The target was the chromosome segregation protein ParM, or possibly one domain of it: MNKKNRLSKNQKDALFILALLESKNKTNPVAVTKVRSMVESTRAGVLDPSNFRKGIHMLASRGLIEVGRYKDLSLAMKLTSLGRHDAAKIYRERTGEQLDIKNTEDEQITIFDNKEGLHHDI

The starting binder was a 117-residue nanobody: QVQLVESGGGLVQAGDSLRLSCAASGRTFSTLDMGWFRQAPGKERERVASIDRDGSLIDYADSVKGRFTISRDNAKRTLYLQMNTLKPEDTAVYYCAALDDDGNNYWGQGTQVTVSS

Structure prediction before any mutation:
Amino acid sequence: MNKKNRLSKNQKDALFILALLESKNKTNPVAVTKVRSMVESTRAGVLDPSNFRKGIHMLASRGLIEVGRYKDLSLAMKLTSLGRHDAAKIYRERTGEQLDIKNTEDEQITIFDNKEGLHHDI
Amino acid sequence: QVQLVESGGGLVQAGDSLRLSCAASGRTFSTLDMGWFRQAPGKERERVASIDRDGSLIDYADSVKGRFTISRDNAKRTLYLQMNTLKPEDTAVYYCAALDDDGNNYWGQGTQVTVSS
Repeated sequence: MNKKNRLSKNQKDALFILALLESKNKTNPVAVTKVRSMVESTRAGVLDPSNFRKGIHMLASRGLIEVGRYKDLSLAMKLTSLGRHDAAKIYRERTGEQLDIKNTEDEQITIFDNKEGLHHDI
Repeated sequence: QVQLVESGGGLVQAGDSLRLSCAASGRTFSTLDMGWFRQAPGKERERVASIDRDGSLIDYADSVKGRFTISRDNAKRTLYLQMNTLKPEDTAVYYCAALDDDGNNYWGQGTQVTVSS
């Protein structure tokens, strides 16, 4: 049933949103609430915030994203190099275009130093 | 609207323990993620610990791991921070914080913790 490394619909949609933002040169960490809002915009429904957040933390535990905080409780996330490979597959499947994958060291998320930067990602 | 009131701070000796409490009102407590932050004079505020609304996701700053324990009691609408083996470096104003589903952050007024050597 739920075998190893299966991604939920919410998790796939979150990875797609992060890839879409990177395709537009928005590589800064993105607020979890913003990504949830964008996923809701692509569906005819409202997501459960708690369930969505748990899915995000599971993506992080698999090494597909990095999760960090601002200088408050707000959560933000970005793709890792590993997560970009999964996201690129989803991006190509949905748009037909390639996502440019970079094979550099994963960046540490330092979002608690730059709250203003996240507001400008949109 | 969320109101947060901290208590339990004070002056203690190095090696002592303190338990901070944060009473919350004005919104259903069980829908809030919560945390403790601290700010020493002349320093930026830093996260000490956080706990999600059902208590399943807990995180600590490296400087307090193994010494501090965050917990919550949803029935009492209260967040706790048990601080053991206190060091002078823990001296700060400690703030209770909450995050709602809309992404709004709420802050208490803070409680002073002073640890003398």

The site comprised the target's helical residues T33, R36, P49, S50, R53, K54 and H57, strand residues R69 and L75, and loop residues D48 and Y70 to S74. Numbering is sequential along each chain and follows no antibody scheme. All structures and binding effects here were computed rather than observed. Each mutant was made from, and compared with, the best design so far, termed the baseline.

M34W enlarged a CDR1 residue that only grazed target L73. The binder carrying it was predicted to match the baseline in binding. Tryptophan also only grazed L73, so its bulk apparently added little, and methionine was kept.

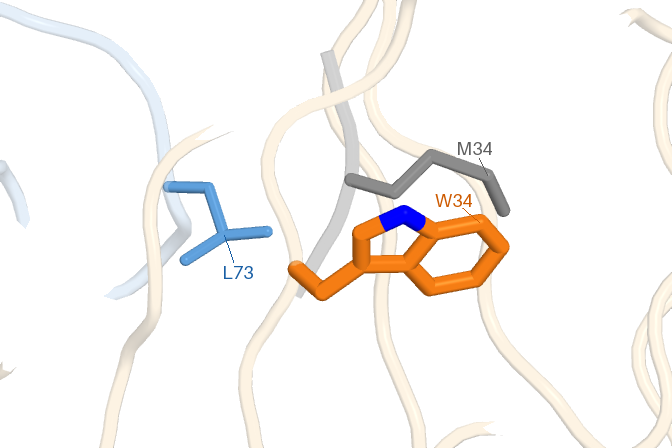
M34W beside target L73, with the old side chain gray, the new one orange and target residues blue. The close-ups each come from a single predicted structure, whose polar contacts are dashed; the text counts only contacts that most of the models share.

A98T altered a CDR3 residue at the fringe of target L73. Compared with the baseline, it was predicted to preserve affinity. Threonine's contact remained marginal, suggesting little role in recognition, and the mutation was not retained.

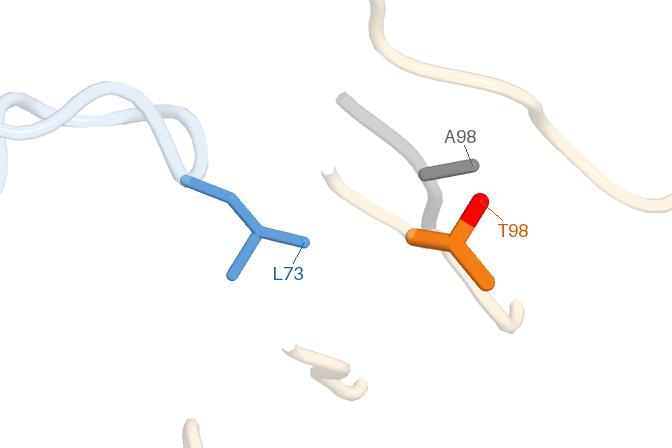
A98T beside target L73.

L99M replaced a CDR3 leucine that lay against target L73. The mutant's predicted binding paralleled that of the baseline. Methionine kept this contact and reached target S74, so either hydrophobic side chain seemed to serve. Leucine stayed.

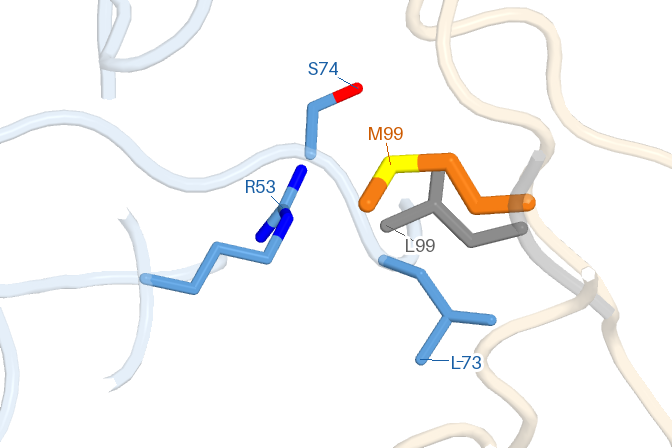
L99M with target R53, L73 and S74.

N105Y changed a CDR3 asparagine that rested on target D72 and hydrogen-bonded to D72, S74 and the L73 backbone. The binder carrying it was predicted to underperform the baseline. It could not be placed reliably on the target; the ring probably could not reproduce the compact amide's bonds.

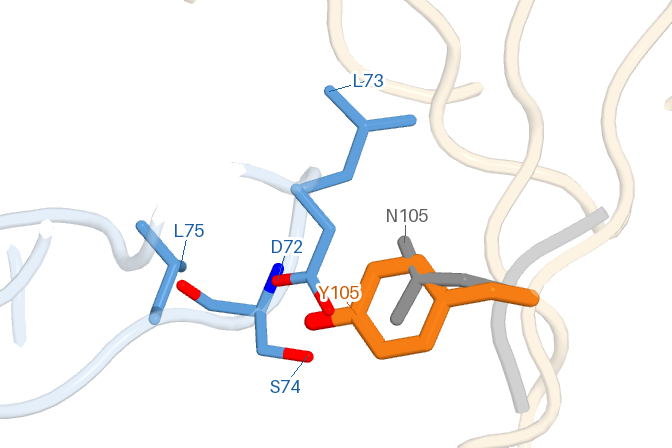
N105Y laid onto the earlier design's pose, with target D72, L73, S74 and L75.

D102E lengthened a CDR3 side chain that had no consistent target contact. It was predicted to enhance affinity and became the baseline. Glutamate lightly touched target T33, R36 and P49, and its extra methylene may have brought the acid nearer to positive R36. Other contacts shifted too, leaving the cause uncertain: binder D33 gained a salt bridge to target R69, while binder D101 lost one to target R53.

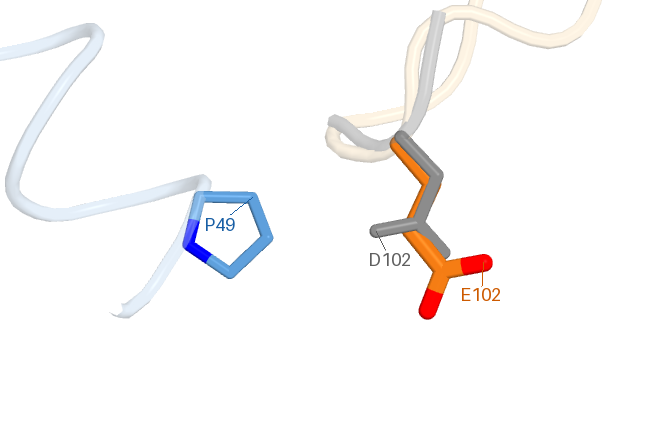
D102E near target P49, with the old binder laid onto the new pose.

N105H put an imidazole in place of the amide bonded to target D72, L73 and S74. The mutant's predicted binding fell far below the baseline's. Histidine still engaged D72 but lost the bonds to L73 and S74, and binder A97 no longer packed against L73. Holding D72 alone appeared insufficient.

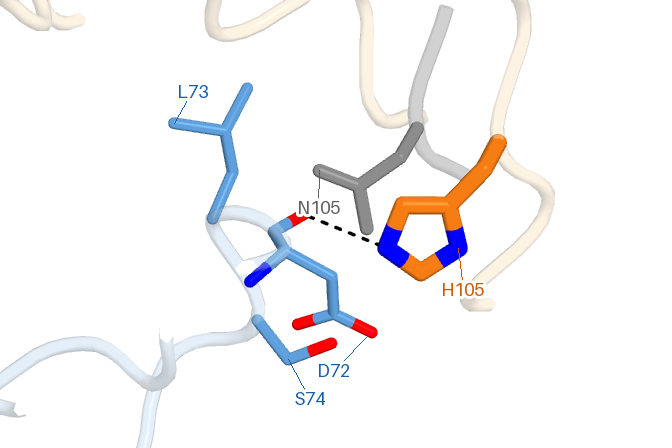
N105H with target D72, L73 and S74.

D33Y removed a CDR1 carboxylate that formed salt bridges with target R53 and R69. The binder carrying it was predicted to bind far more weakly than the baseline. No dependable pose emerged. Losing the negative charge between these arginines was a plausible cause, although the ring's bulk could also have contributed.

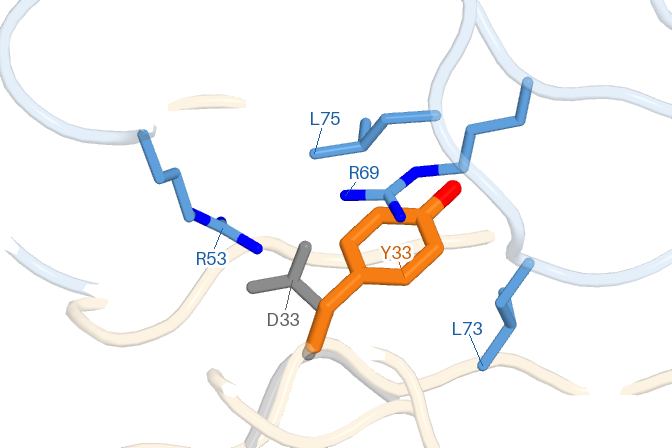
D33Y laid onto the earlier design's pose, with target R53, R69, L73 and L75.

D101G deleted a CDR3 side chain that rested against target S50. Compared with the baseline, it was predicted to reduce affinity greatly. The modelled pose was uncertain. Glycine may have loosened the loop, besides removing an acid from a largely basic surface.

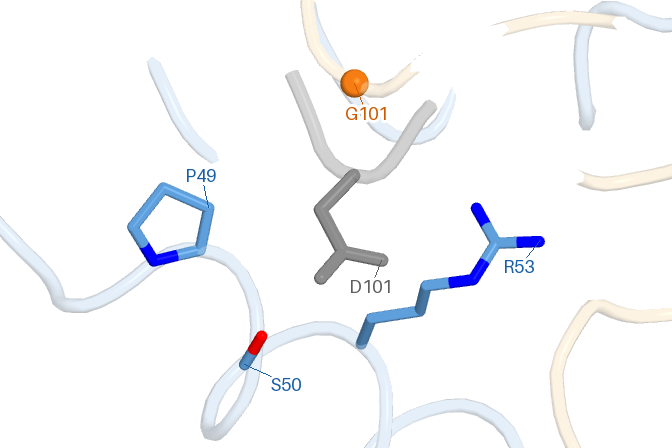
D101G with target P49, S50 and R53.

S50N enlarged a CDR2 serine that only brushed target R69 and L73. The mutant's predicted binding was weaker than the baseline's. Asparagine made the same faint contacts, which left the loss unexplained.

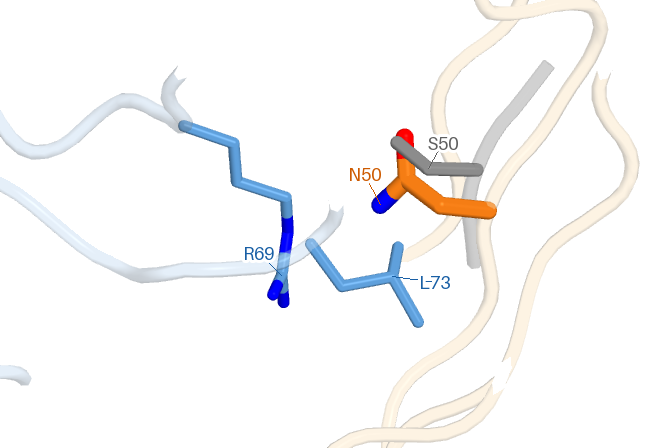
Binder mutation S50N with target R69 and L73.

R53Y replaced a CDR2 arginine that lay against the target's own R53, bringing like charges together. The binder carrying it was predicted to outperform the baseline, and the mutation was carried forward alongside D102E. Tyrosine kept the packing, presumably without the repulsion; aromatic rings are also good partners for arginine. The backbone of binder T31 gained a hydrogen bond to target R53, and binder framework residue R47 bonded to the backbone of target Y70 and D72.

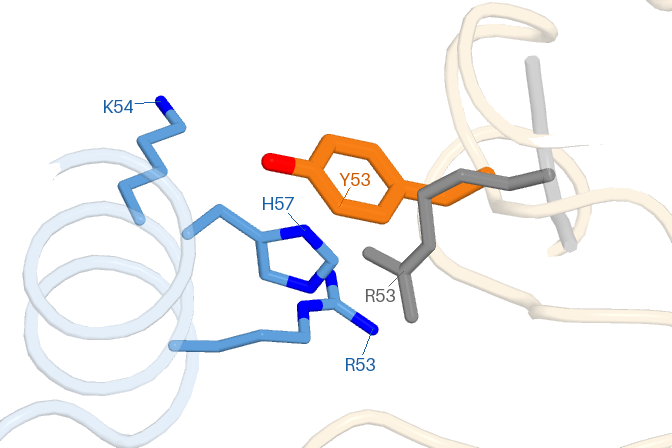
Binder mutation R53Y with target R53, K54 and H57.

N105R introduced a long, positive side chain where asparagine bonded to target D72, L73 and S74. Against the updated baseline, it was predicted to reduce affinity sharply. No reliable pose was found. Although arginine complements the charge of D72, it was probably too long for this closely fitted position.

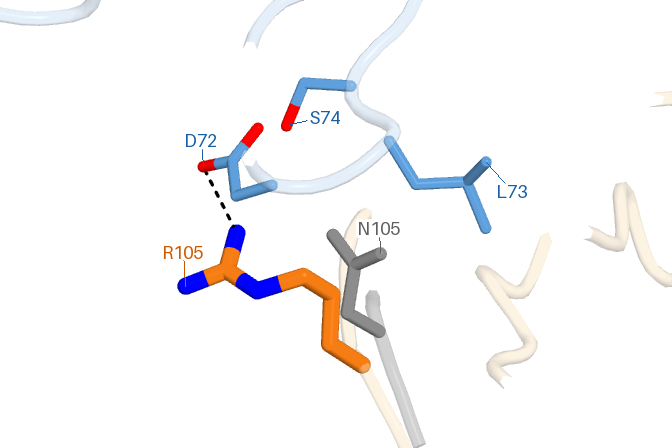
N105R with target D72, L73 and S74.

D101S shortened and neutralized a residue that, in this baseline, touched target P49, hydrogen-bonded to target S50 and, through its backbone, to R36, and lay near the like charge of D48. The mutant's predicted binding fell short of the baseline's. Serine kept the R36 bond and packed against P49 and S50, but lost the S50 hydrogen bond. As with glycine, what aspartate offered seemed to outweigh any repulsion from D48.

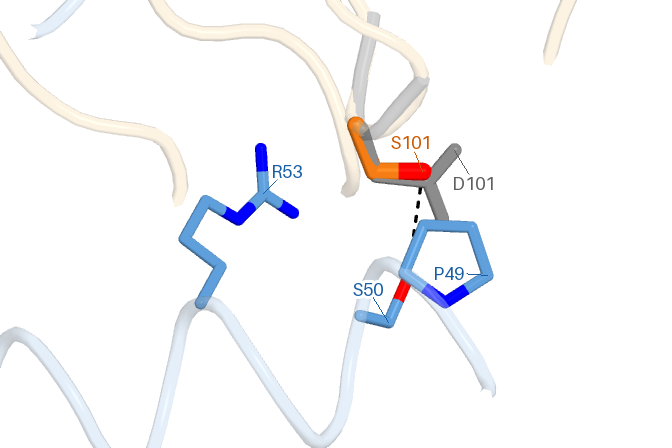
D101S with target P49, S50 and R53.

N105G removed the side chain that bonded to target D72, L73 and S74. The binder carrying it was predicted to underperform the baseline by a wide margin. Glycine made no lasting contact, and binder A97 lost its packing on target L73. Since both removal and enlargement were unfavorable, asparagine's particular hydrogen-bond geometry was probably what mattered.

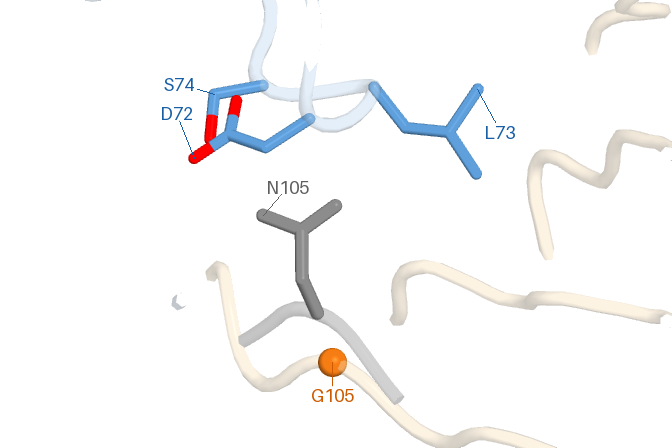
N105G with target D72, L73 and S74.

Y53S exchanged the CDR2 ring lying against target R53 for a small polar group. Compared with the baseline, it was predicted to lower affinity greatly. Serine made no stable contact, and binder R47 lost its bonds to the target backbone. Tyrosine's advantage over arginine therefore seemed to require packing as well as the absence of positive charge.

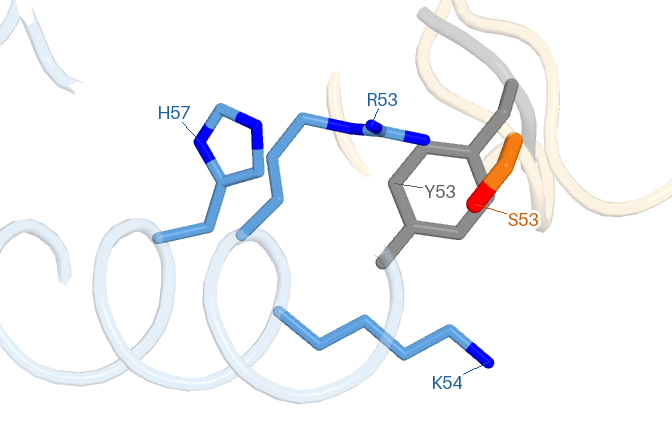
Y53S with target R53, K54 and H57.

D59L made a CDR2 residue hydrophobic where aspartate had no persistent target contact. The mutant's predicted binding was far weaker than the baseline's. Leucine only grazed target I111, and binder R47 lost its bond to the target D72 backbone. These changes did not readily explain so large a loss.

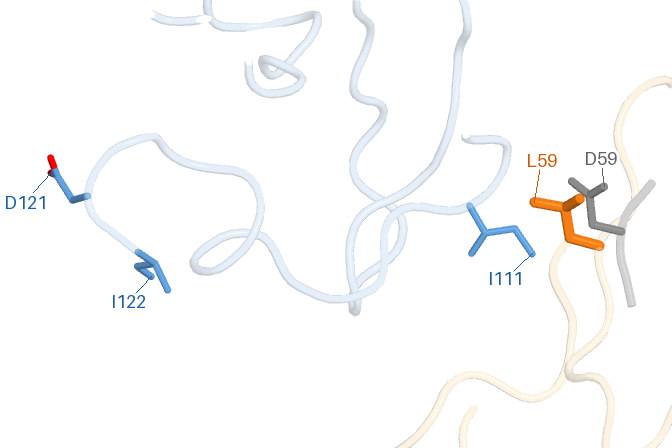
D59L with target I111, D121 and I122.

D59A trimmed the same noncontacting aspartate to a methyl group. The binder carrying it was predicted to underperform the baseline. Alanine likewise made no regular contact, so the interface offered no explanation. Both substitutions removed a negative charge, which may have mattered indirectly.

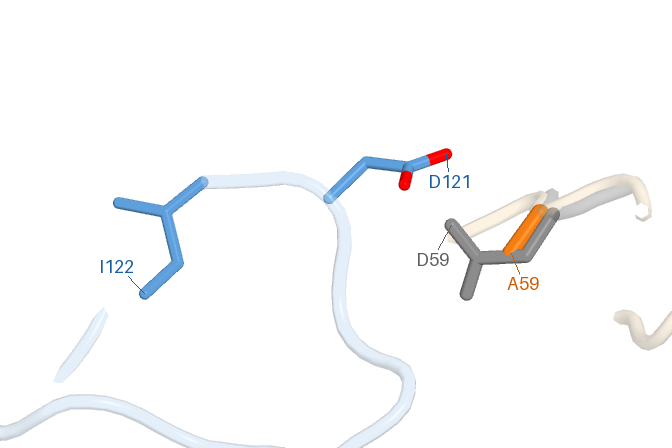
D59A with target D121 and I122.

T31I altered a CDR1 residue whose backbone hydrogen-bonded to target R53. It was predicted to leave affinity about unchanged from the baseline. The bond persisted, as might be expected of a main-chain interaction, and threonine was kept.

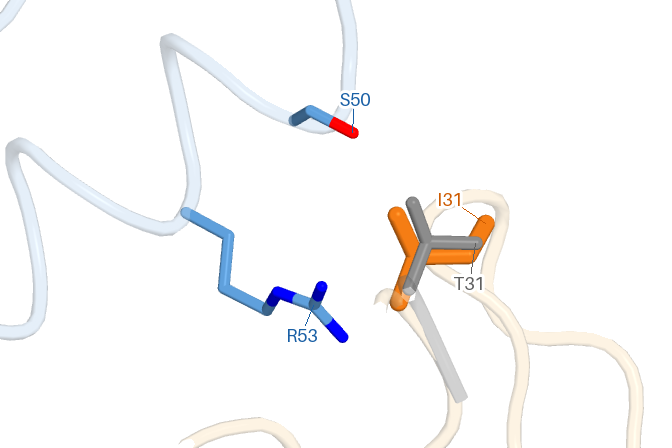
T31I with target S50 and R53.

The best design overall was R53Y/D102E, predicted to bind far better than the starting nanobody, with an interface modelled at moderate confidence: QVQLVESGGGLVQAGDSLRLSCAASGRTFSTLDMGWFRQAPGKERERVASIDYDGSLIDYADSVKGRFTISRDNAKRTLYLQMNTLKPEDTAVYYCAALDDEGNNYWGQGTQVTVSS

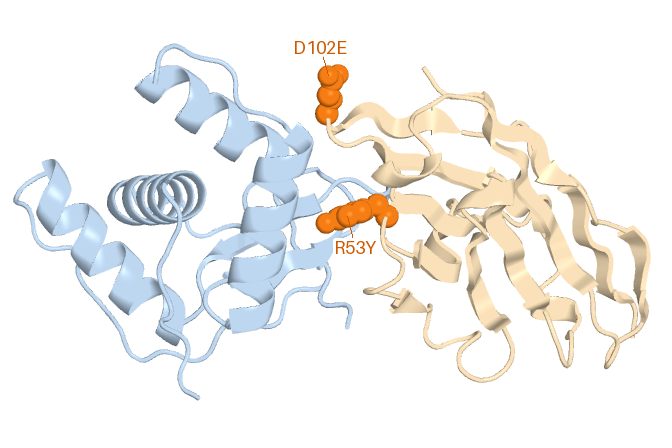
The final complex, with the target pale blue, the binder pale orange and the side chains differing from the start shown as orange spheres.

Taken together, the predictions favored a binder that met the target's arginines with acidic or aromatic side chains and its D72 to S74 loop with a precise polar fit. On the binder, this meant asparagine at 105 for that loop, aspartate at 33 for target R69, tyrosine at 53 against target R53, and aspartate at 101 with glutamate at 102 beside target R36 and P49. Binder F37, A97 and L99 covered target L73, while E44 paired with target K71 and R47 held the target backbone. Of these supporting positions only 99 was varied, and it accepted methionine. Binder positions 31, 34 and 98 tolerated the substitutions tried without predicted gain.

The predictions disfavored every tested replacement of binder N105, loss of the acid at 33 or 101, and a positive or small side chain at 53. They also favored leaving binder S50 and D59 alone, even though neither made a substantial contact in the final complex.